Student: Our target is the divalent-cation tolerance protein CutA from Rhodopila globiformis: MKGSVSMETAMAMTTVAGRERAEALAEQLIVAELAACVQTAEVSSVYRWQGEVQKEREFLLLIKGRSDLFPRLRTFILDRHDYELPELIKLGIVDGNPRYLQWLLGA

The starting design is an 83-residue minibinder: GPARVELLLRSSEEDRVLMRQIKQIAEAARDPAFKREVRRAFREFEEANARLVLNPSATADEYEALFERMRRSIVEFRERLAQ

Folding the sequences together gives this model.
């Protein structure tokens, strides 16, 4: 029954405009011990802003680690984020490979 | 190594403090052209910080030089905000 540590782990998502900024942010999060793993990917975003459809290329960060670190993670990211309304959400991990989830907690 | 980790942690905190101040100026700015100018400076400073973070040979003096440029910009922006 303790094989799932899903309630203790989470994934946060944010986007930034530049590849170097995404890579630097990923390293900073790991060094600060706010995440166990950060993956980055280039994405195409389509959304409505102030009445206009926007199309942007951005870099998505998938930030995995302990759920209880999110308040510190939020401050860390938002203080250095250049968007007027930055994307930052937290998703609880409901299940997964128990050894991998345990690894996320130990980082 | 441990010296680099320490530098990254300390510089990240200083970057946070300064970038928050620039962000607050941008949020307070009422002139759209000035607001855009402050946001551009924010992006340029974060790009410069990113290059230092990604450079394993970056020195404390290089970070401090960046932070001094940020501080000078903050003073200038605040003076213009008060006008």
């Amino acid at each position: 029954m303790k094989g799932s540590v899903s309630m203790e782990t989470a994934m946060a998502m944010t986007t930034v405009a530049g590849r170097e900024r995404a890579e630097a942010l990923a390293e900073q999060l790991i060094v600060a011990e706010l995440a166990a793993c950060v993956q980055t990917a280039e994405v195409s975003s389509v959304y409505r802003w102030q009445g206009e459809v926007q199309k942007e290329r951005e870099f998505l960060l998938l930030i995995k680690g302990r759920s209880d670190l999110f308040p510190r993670l939020r401050t860390f990211i938002l203080d250095r984020h250049d968007y007027e309304l930055p994307e930052l959400i937290k998703l609880g991990i409901v299940d997964g490979n128990p050894r991998y989830l345990q690894w996320l907690l130990g980082a | 190594g441990p010296a680099r980790v320490e530098l990254l942690l300390r510089s990240s905190e200083e970057d946070r403090v300064l970038m928050r101040q620039i962000k607050q100026i941008a949020e307070a700015a009422r002139d759209p052209a000035f607001k855009r100018e402050v946001r551009r400076a924010f992006r340029e400073f974060e790009e410069a910080n990113a290059r230092l973070v990604l450079n394993p040979s970056a020195t404390a003096d290089e970070y401090e030089a960046l932070f001094e440029r940020m501080r000078r910009s903050i003073v200038e922006f605040r003076e213009r905000l008060a006008q």

Where do they meet?

Tutor: On a helical face of CutA, spanning Glu20 to Ala32 and Phe76 to Arg80, and on the loop from His81 to Glu84. The binder covers this largely charged site with its first two helices. All structures and binding effects here are computed, and none of these binders has been made or tested.

Student: What does L8M do, in the binder's first helix?

Tutor: The predicted effect is neutral, so the start remains our working design. Leucine rests against the target's Val31, and methionine keeps that contact while also reaching Glu27. Either hydrophobic side chain seems to serve.

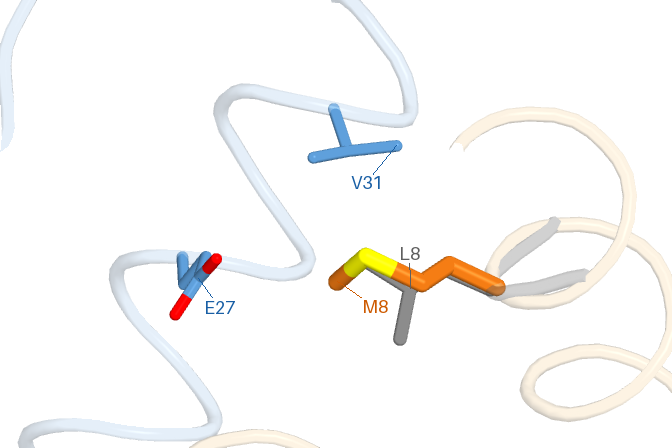
L8M beside target Glu27 and Val31, with the old side chain gray, the new one orange and target residues blue. In every panel, a dashed line is a polar contact in that particular model; the text follows the consensus of the predictions, so the two can differ.

Student: And K23L, further along that helix?

Tutor: It scores far below the working design, with no reliable placement on CutA. Lysine donates a hydrogen bond to the backbone of target Leu78. Leucine's side chain cannot, which probably removes an anchor.

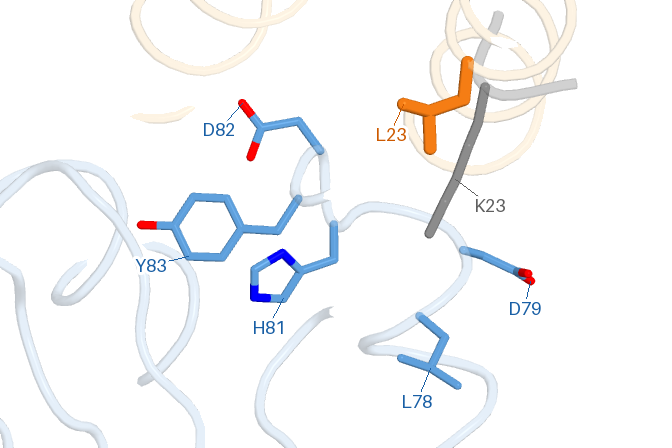
K23L with target Leu78, Asp79, His81, Asp82 and Tyr83.

Student: What about R39N, in the second helix?

Tutor: The modelled interface deteriorates. Arginine only grazes the target's Glu84, and asparagine makes no lasting contact, although binder Glu46 gains a salt bridge to target Arg21. A long, positive side chain may suit the acidic loop even without touching it closely.

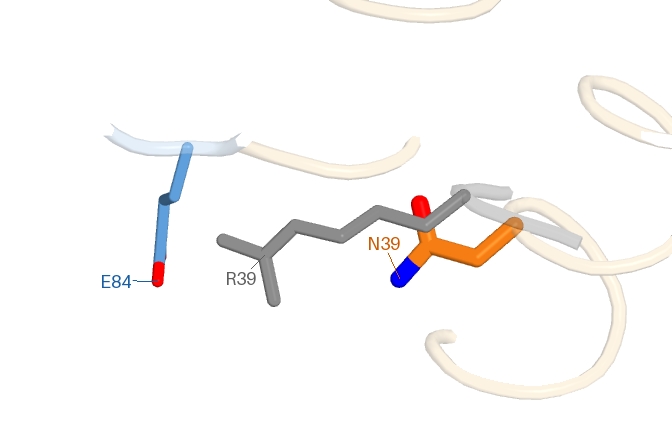
R39N near target Glu84.

Student: How does V53F fare?

Tutor: It is a poorer predicted binder. Valine, on the second helix, nestles against the target's Ala24 and Gln28. With phenylalanine the binding pose becomes uncertain, perhaps because the ring needs more room.

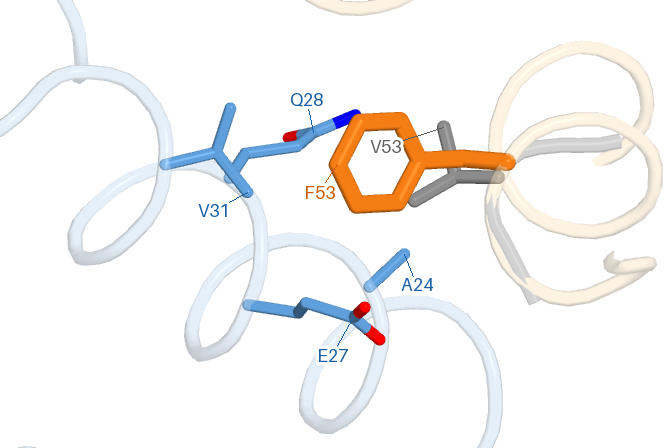
V53F with target Ala24, Glu27, Gln28 and Val31.

Student: And V53R at the same spot?

Tutor: The predicted effect is strongly negative, and again the pose is unresolved. Arginine is flexible, but it puts length and charge where a compact hydrophobic group meets target Ala24.

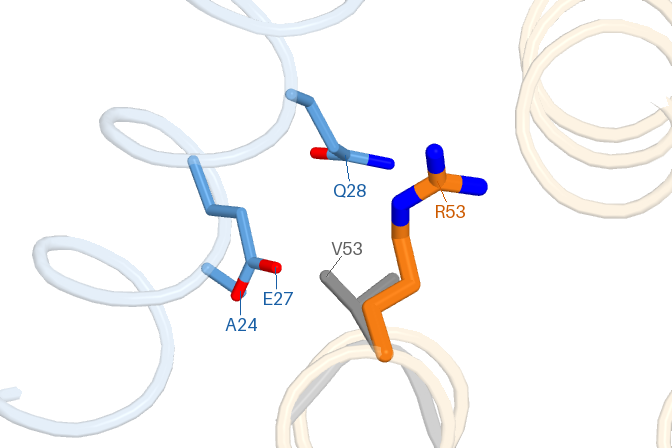
V53R laid onto the working design's pose, with target Ala24, Glu27 and Gln28.

Student: What happens with R51K, also in the second helix?

Tutor: It scores level with the working design and is not kept. Both positive side chains merely brush the target's Glu20. Binder Arg20 loses its salt bridge to target Asp79, at no apparent net cost.

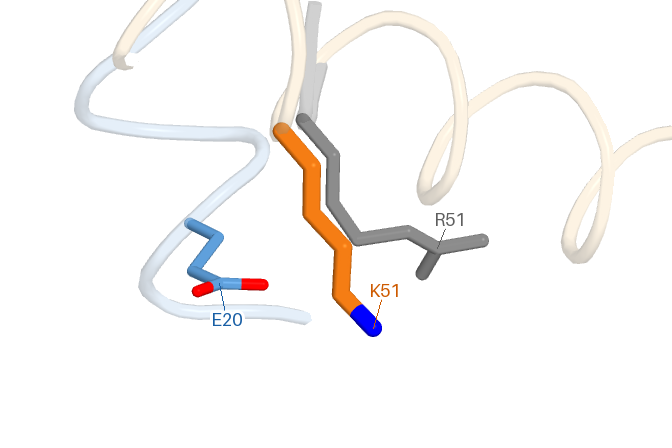
R51K near target Glu20.

Student: What does V53Y give?

Tutor: This variant is expected to be a much weaker binder, and it finds no dependable pose. Like phenylalanine and arginine, tyrosine is much larger than valine, suggesting limited space against target Ala24 and Gln28.

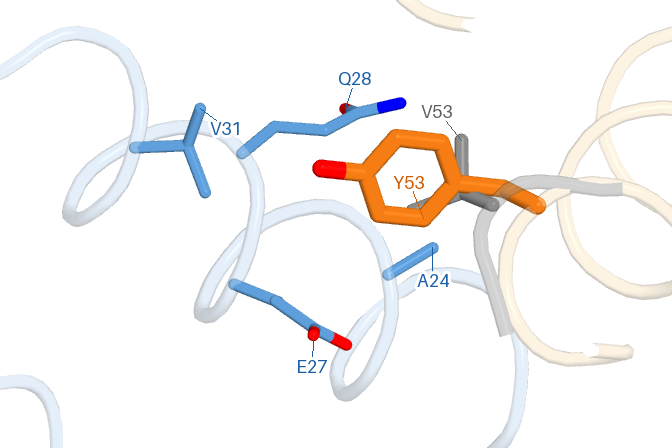
V53Y with target Ala24, Glu27, Gln28 and Val31.

Student: And R43W, in the second helix?

Tutor: It scores below the working design. Arginine lies against the target's Asp82, whereas tryptophan leans on Arg21. Binder Arg39 settles against target Glu84, but binder Arg20 loses its bridge to Asp79. Removing a positive charge beside the acidic loop may be the cost.

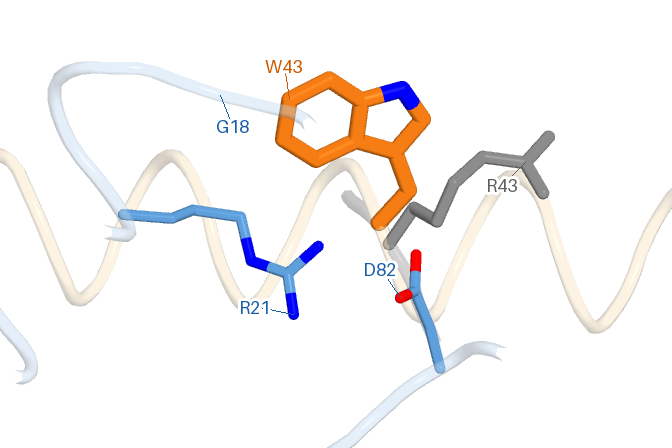
R43W with target Gly18, Arg21 and Asp82.

Student: What about A50G, on the same helix?

Tutor: The modelled interface deteriorates sharply, leaving the binder's placement in doubt. Alanine's methyl group touches the target's Arg21. Glycine removes it and may loosen the helix too.

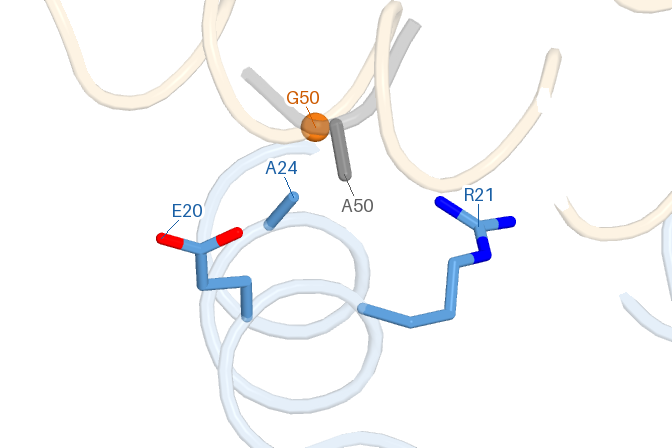
A50G with target Glu20, Arg21 and Ala24.

Student: How does F42L turn out?

Tutor: The predicted effect is positive, and this becomes the working design. Phenylalanine, on the second helix, lies across the target's Arg80, His81 and Asp82, while leucine touches only Asp82. Binder Met19 now packs against target Arg80 and binder Glu13 forms a salt bridge with it, although binder Arg16 brings a like charge close and binder Glu47 leaves target Arg21. The smaller side chain may let the first helix settle more favorably.

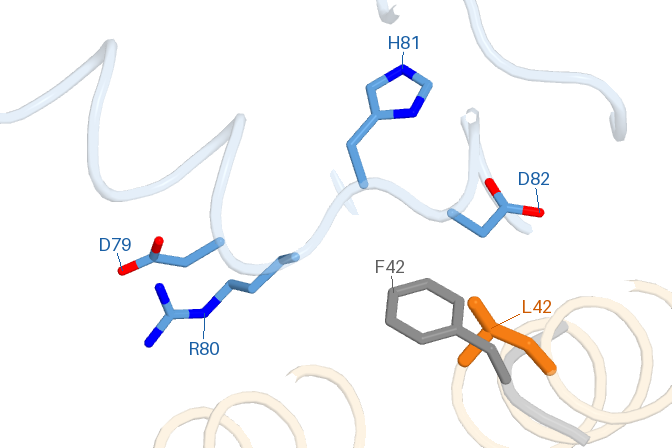
F42L with target Asp79, Arg80, His81 and Asp82.

Student: From there, what does R39A do?

Tutor: It is a far poorer predicted binder, with no trustworthy pose. In the working design, this arginine now hydrogen-bonds to the backbone of target Asp82 and rests on Glu84. Alanine, like asparagine earlier, lacks the reach and charge that this loop seems to favor.

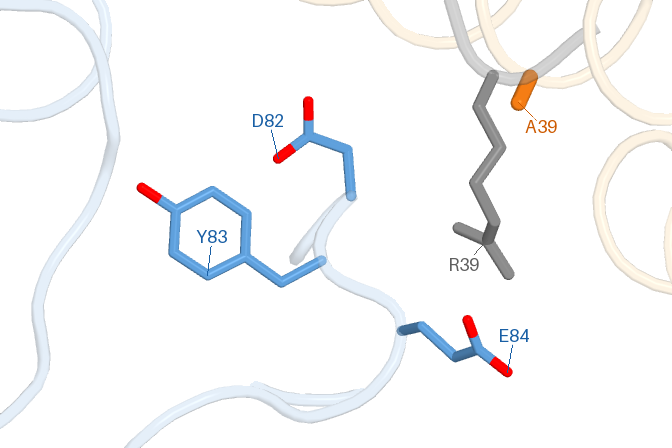
R39A with target Asp82, Tyr83 and Glu84.

Student: And M19Q, in the first helix?

Tutor: It scores far below the working design, and its position on CutA is unclear. Methionine lies along the target's Arg80, His81 and Asp82. Glutamine is similar in length, but its polar amide is probably harder to bury there.

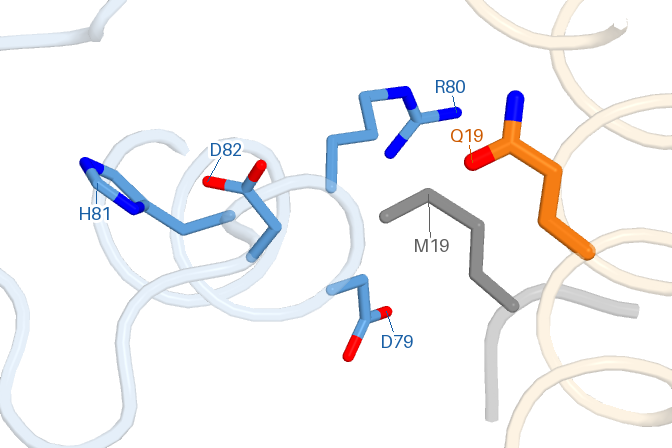
M19Q with target Asp79, Arg80, His81 and Asp82.

Student: What is the result of K23R?

Tutor: The variant is expected to be a weaker binder. Lysine now hydrogen-bonds to the backbones of target Leu78, Asp79 and His81. Arginine keeps the Leu78 and His81 bonds but only rests against Asp79. Nearby contacts shuffle: binder Asp15 replaces Glu13 in pairing with target Arg80, and binder Met19 leaves target His81 and Asp82. Lysine's compact tip seems to fit these carbonyls better.

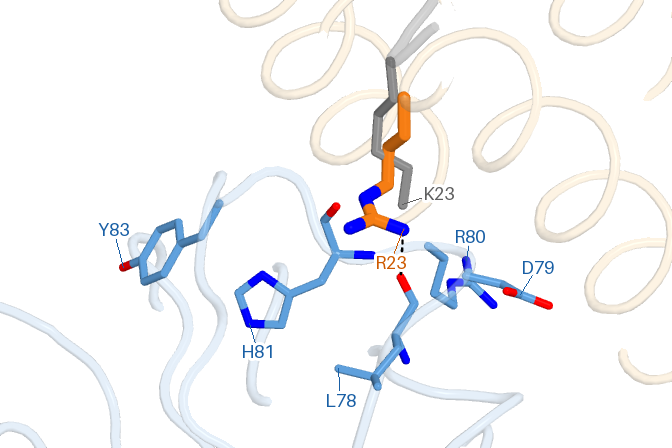
K23R with target Leu78, Asp79, Arg80, His81 and Tyr83.

Student: What about A50Y?

Tutor: The predicted effect is strongly negative, and no convincing pose emerges. Alanine sits against the target's Glu20 and Arg21, where an aromatic ring probably crowds the helices apart.

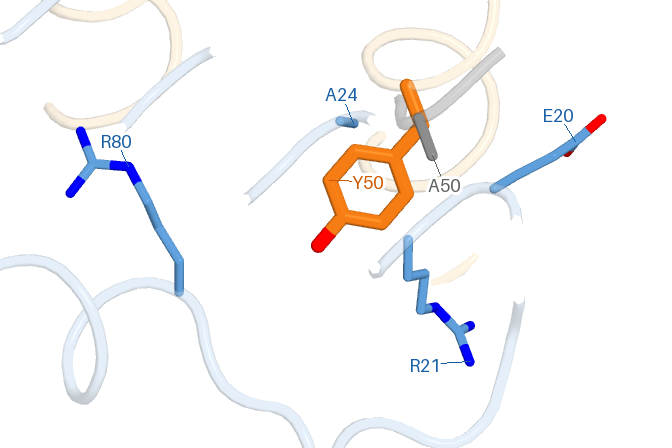
A50Y with target Glu20, Arg21, Ala24 and Arg80.

Student: And D15E, in the first helix?

Tutor: The modelled interface improves, so the mutation joins F42L in the working design. Aspartate has no persistent partner at this stage. Glutamate forms a salt bridge with the target's Arg21, hydrogen-bonds to Gln28 and packs against Arg80, though binder Ala50 loses touch with Arg21. The extra methylene apparently brings the same charge within reach.

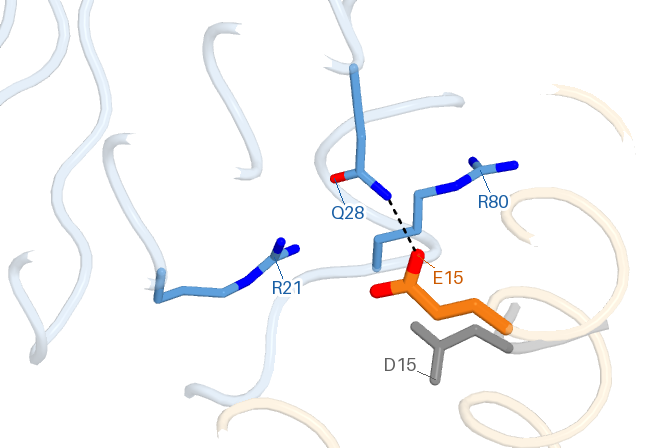
D15E with target Arg21, Gln28 and Arg80.

Student: What does E46G do, in the second helix?

Tutor: It scores above the working design and is carried forward. Glutamate packs against the target's Arg21 and forms a salt bridge with it, while glycine hardly touches it. However, binder Glu15 gains a bridge to target Arg80, and binder Ala50 regains contact with Arg21. Clearing space and a neighboring negative charge may outweigh the lost pairing.

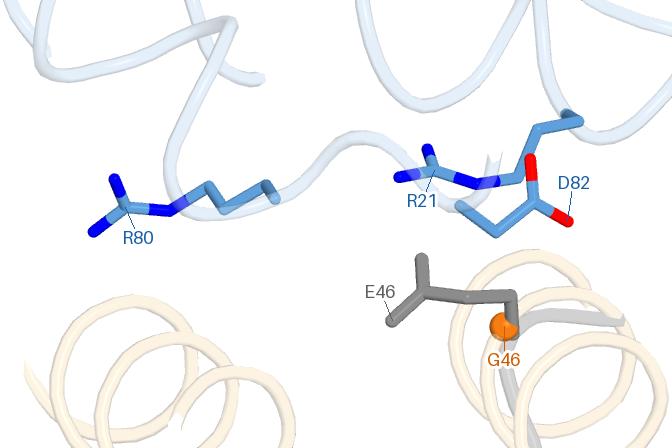
E46G with target Arg21, Arg80 and Asp82.

Student: How does L42Q compare?

Tutor: It is a poorer predicted binder. Glutamine keeps leucine's contact with target Asp82 and adds a hydrogen bond to its backbone, while binder Arg39 gains a salt bridge to Glu84. But Arg39 loses its own bond to Asp82, binder Met19 leaves that residue, and binder Lys23 releases the Asp79 backbone. The amide seems to disturb more than it supplies.

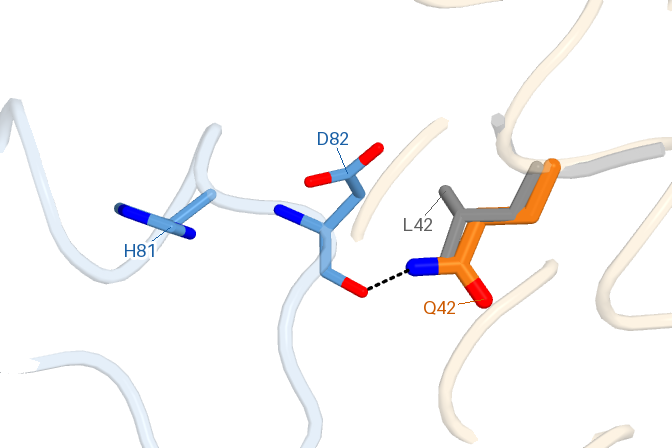
L42Q with target His81 and Asp82.

Student: And L8N?

Tutor: The modelled interface deteriorates greatly. Asparagine still touches the target's Val31, but binder Glu13 and Arg16 shift relative to target Arg80, losing a salt bridge and a like-charge contact respectively, and binder Met19 leaves target Asp82. Since methionine is tolerated here, Val31 probably needs a hydrophobic partner.

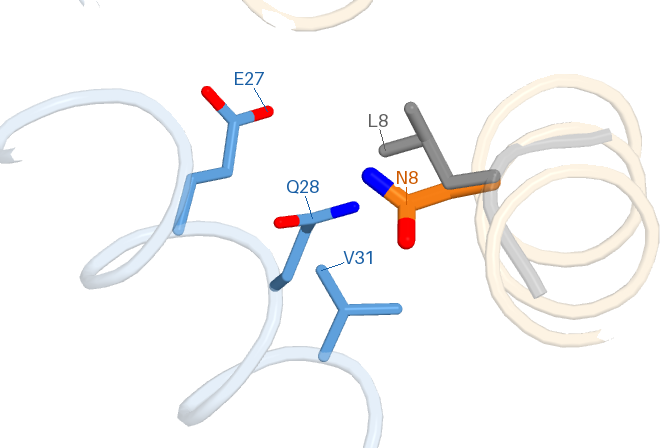
L8N with target Glu27, Gln28 and Val31.

Student: What about A50M?

Tutor: This variant is expected to be a much weaker binder, with no settled pose. Taken with glycine and tyrosine, it suggests that the space against target Glu20 and Arg21 suits a methyl group and little more.

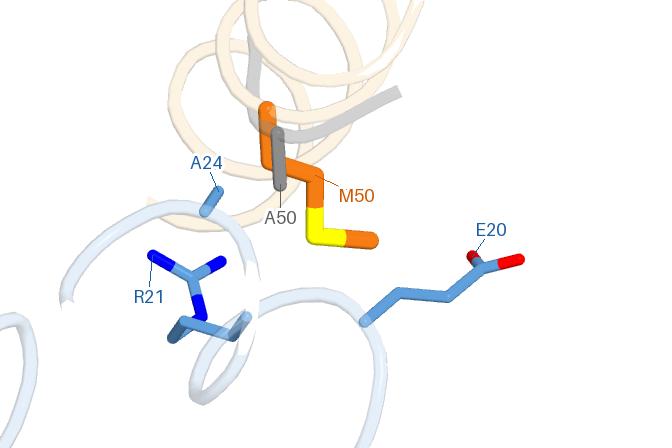
A50M with target Glu20, Arg21 and Ala24.

Student: Which design is best overall?

Tutor: The one combining F42L, D15E and E46G. It scores far above the start, and its interface is predicted with confidence. Its sequence is: GPARVELLLRSSEEERVLMRQIKQIAEAARDPAFKREVRRALREFGEANARLVLNPSATADEYEALFERMRRSIVEFRERLAQ

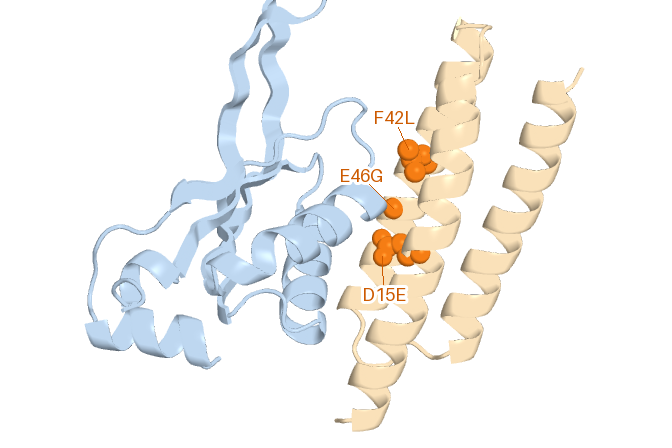
The final complex, with CutA pale blue, the binder pale orange and side chains that differ from the start as orange spheres.

Student: So what does this target want from a binder?

Tutor: Around the target's Leu78 to Glu84 stretch, the predictions favor binder Lys23 for the backbone carbonyls, Arg39 for the acidic loop, and hydrophobic Met19 and Leu42 for packing. Arginine also does better than tryptophan at binder position 43. Glutamate at 15 reaches target Gln28 and Arg80, and with it in place, glycine beats glutamate at 46.

Along the target's Glu20 to Ala32 helix, they favor leucine or methionine at binder position 8, alanine at 50 and valine at 53. Binder Arg4, Leu9, Ser12 and Leu54 also hold contacts throughout from start to final design, but no variant probes them.

The predictions argue against bulk at binder positions 50 and 53, glycine at 50, polar amides at 8, 19 and 42, short side chains at 39, and replacing Lys23, even with arginine. An added hydrogen bond or salt bridge seems to help only when the neighboring side chains still fit.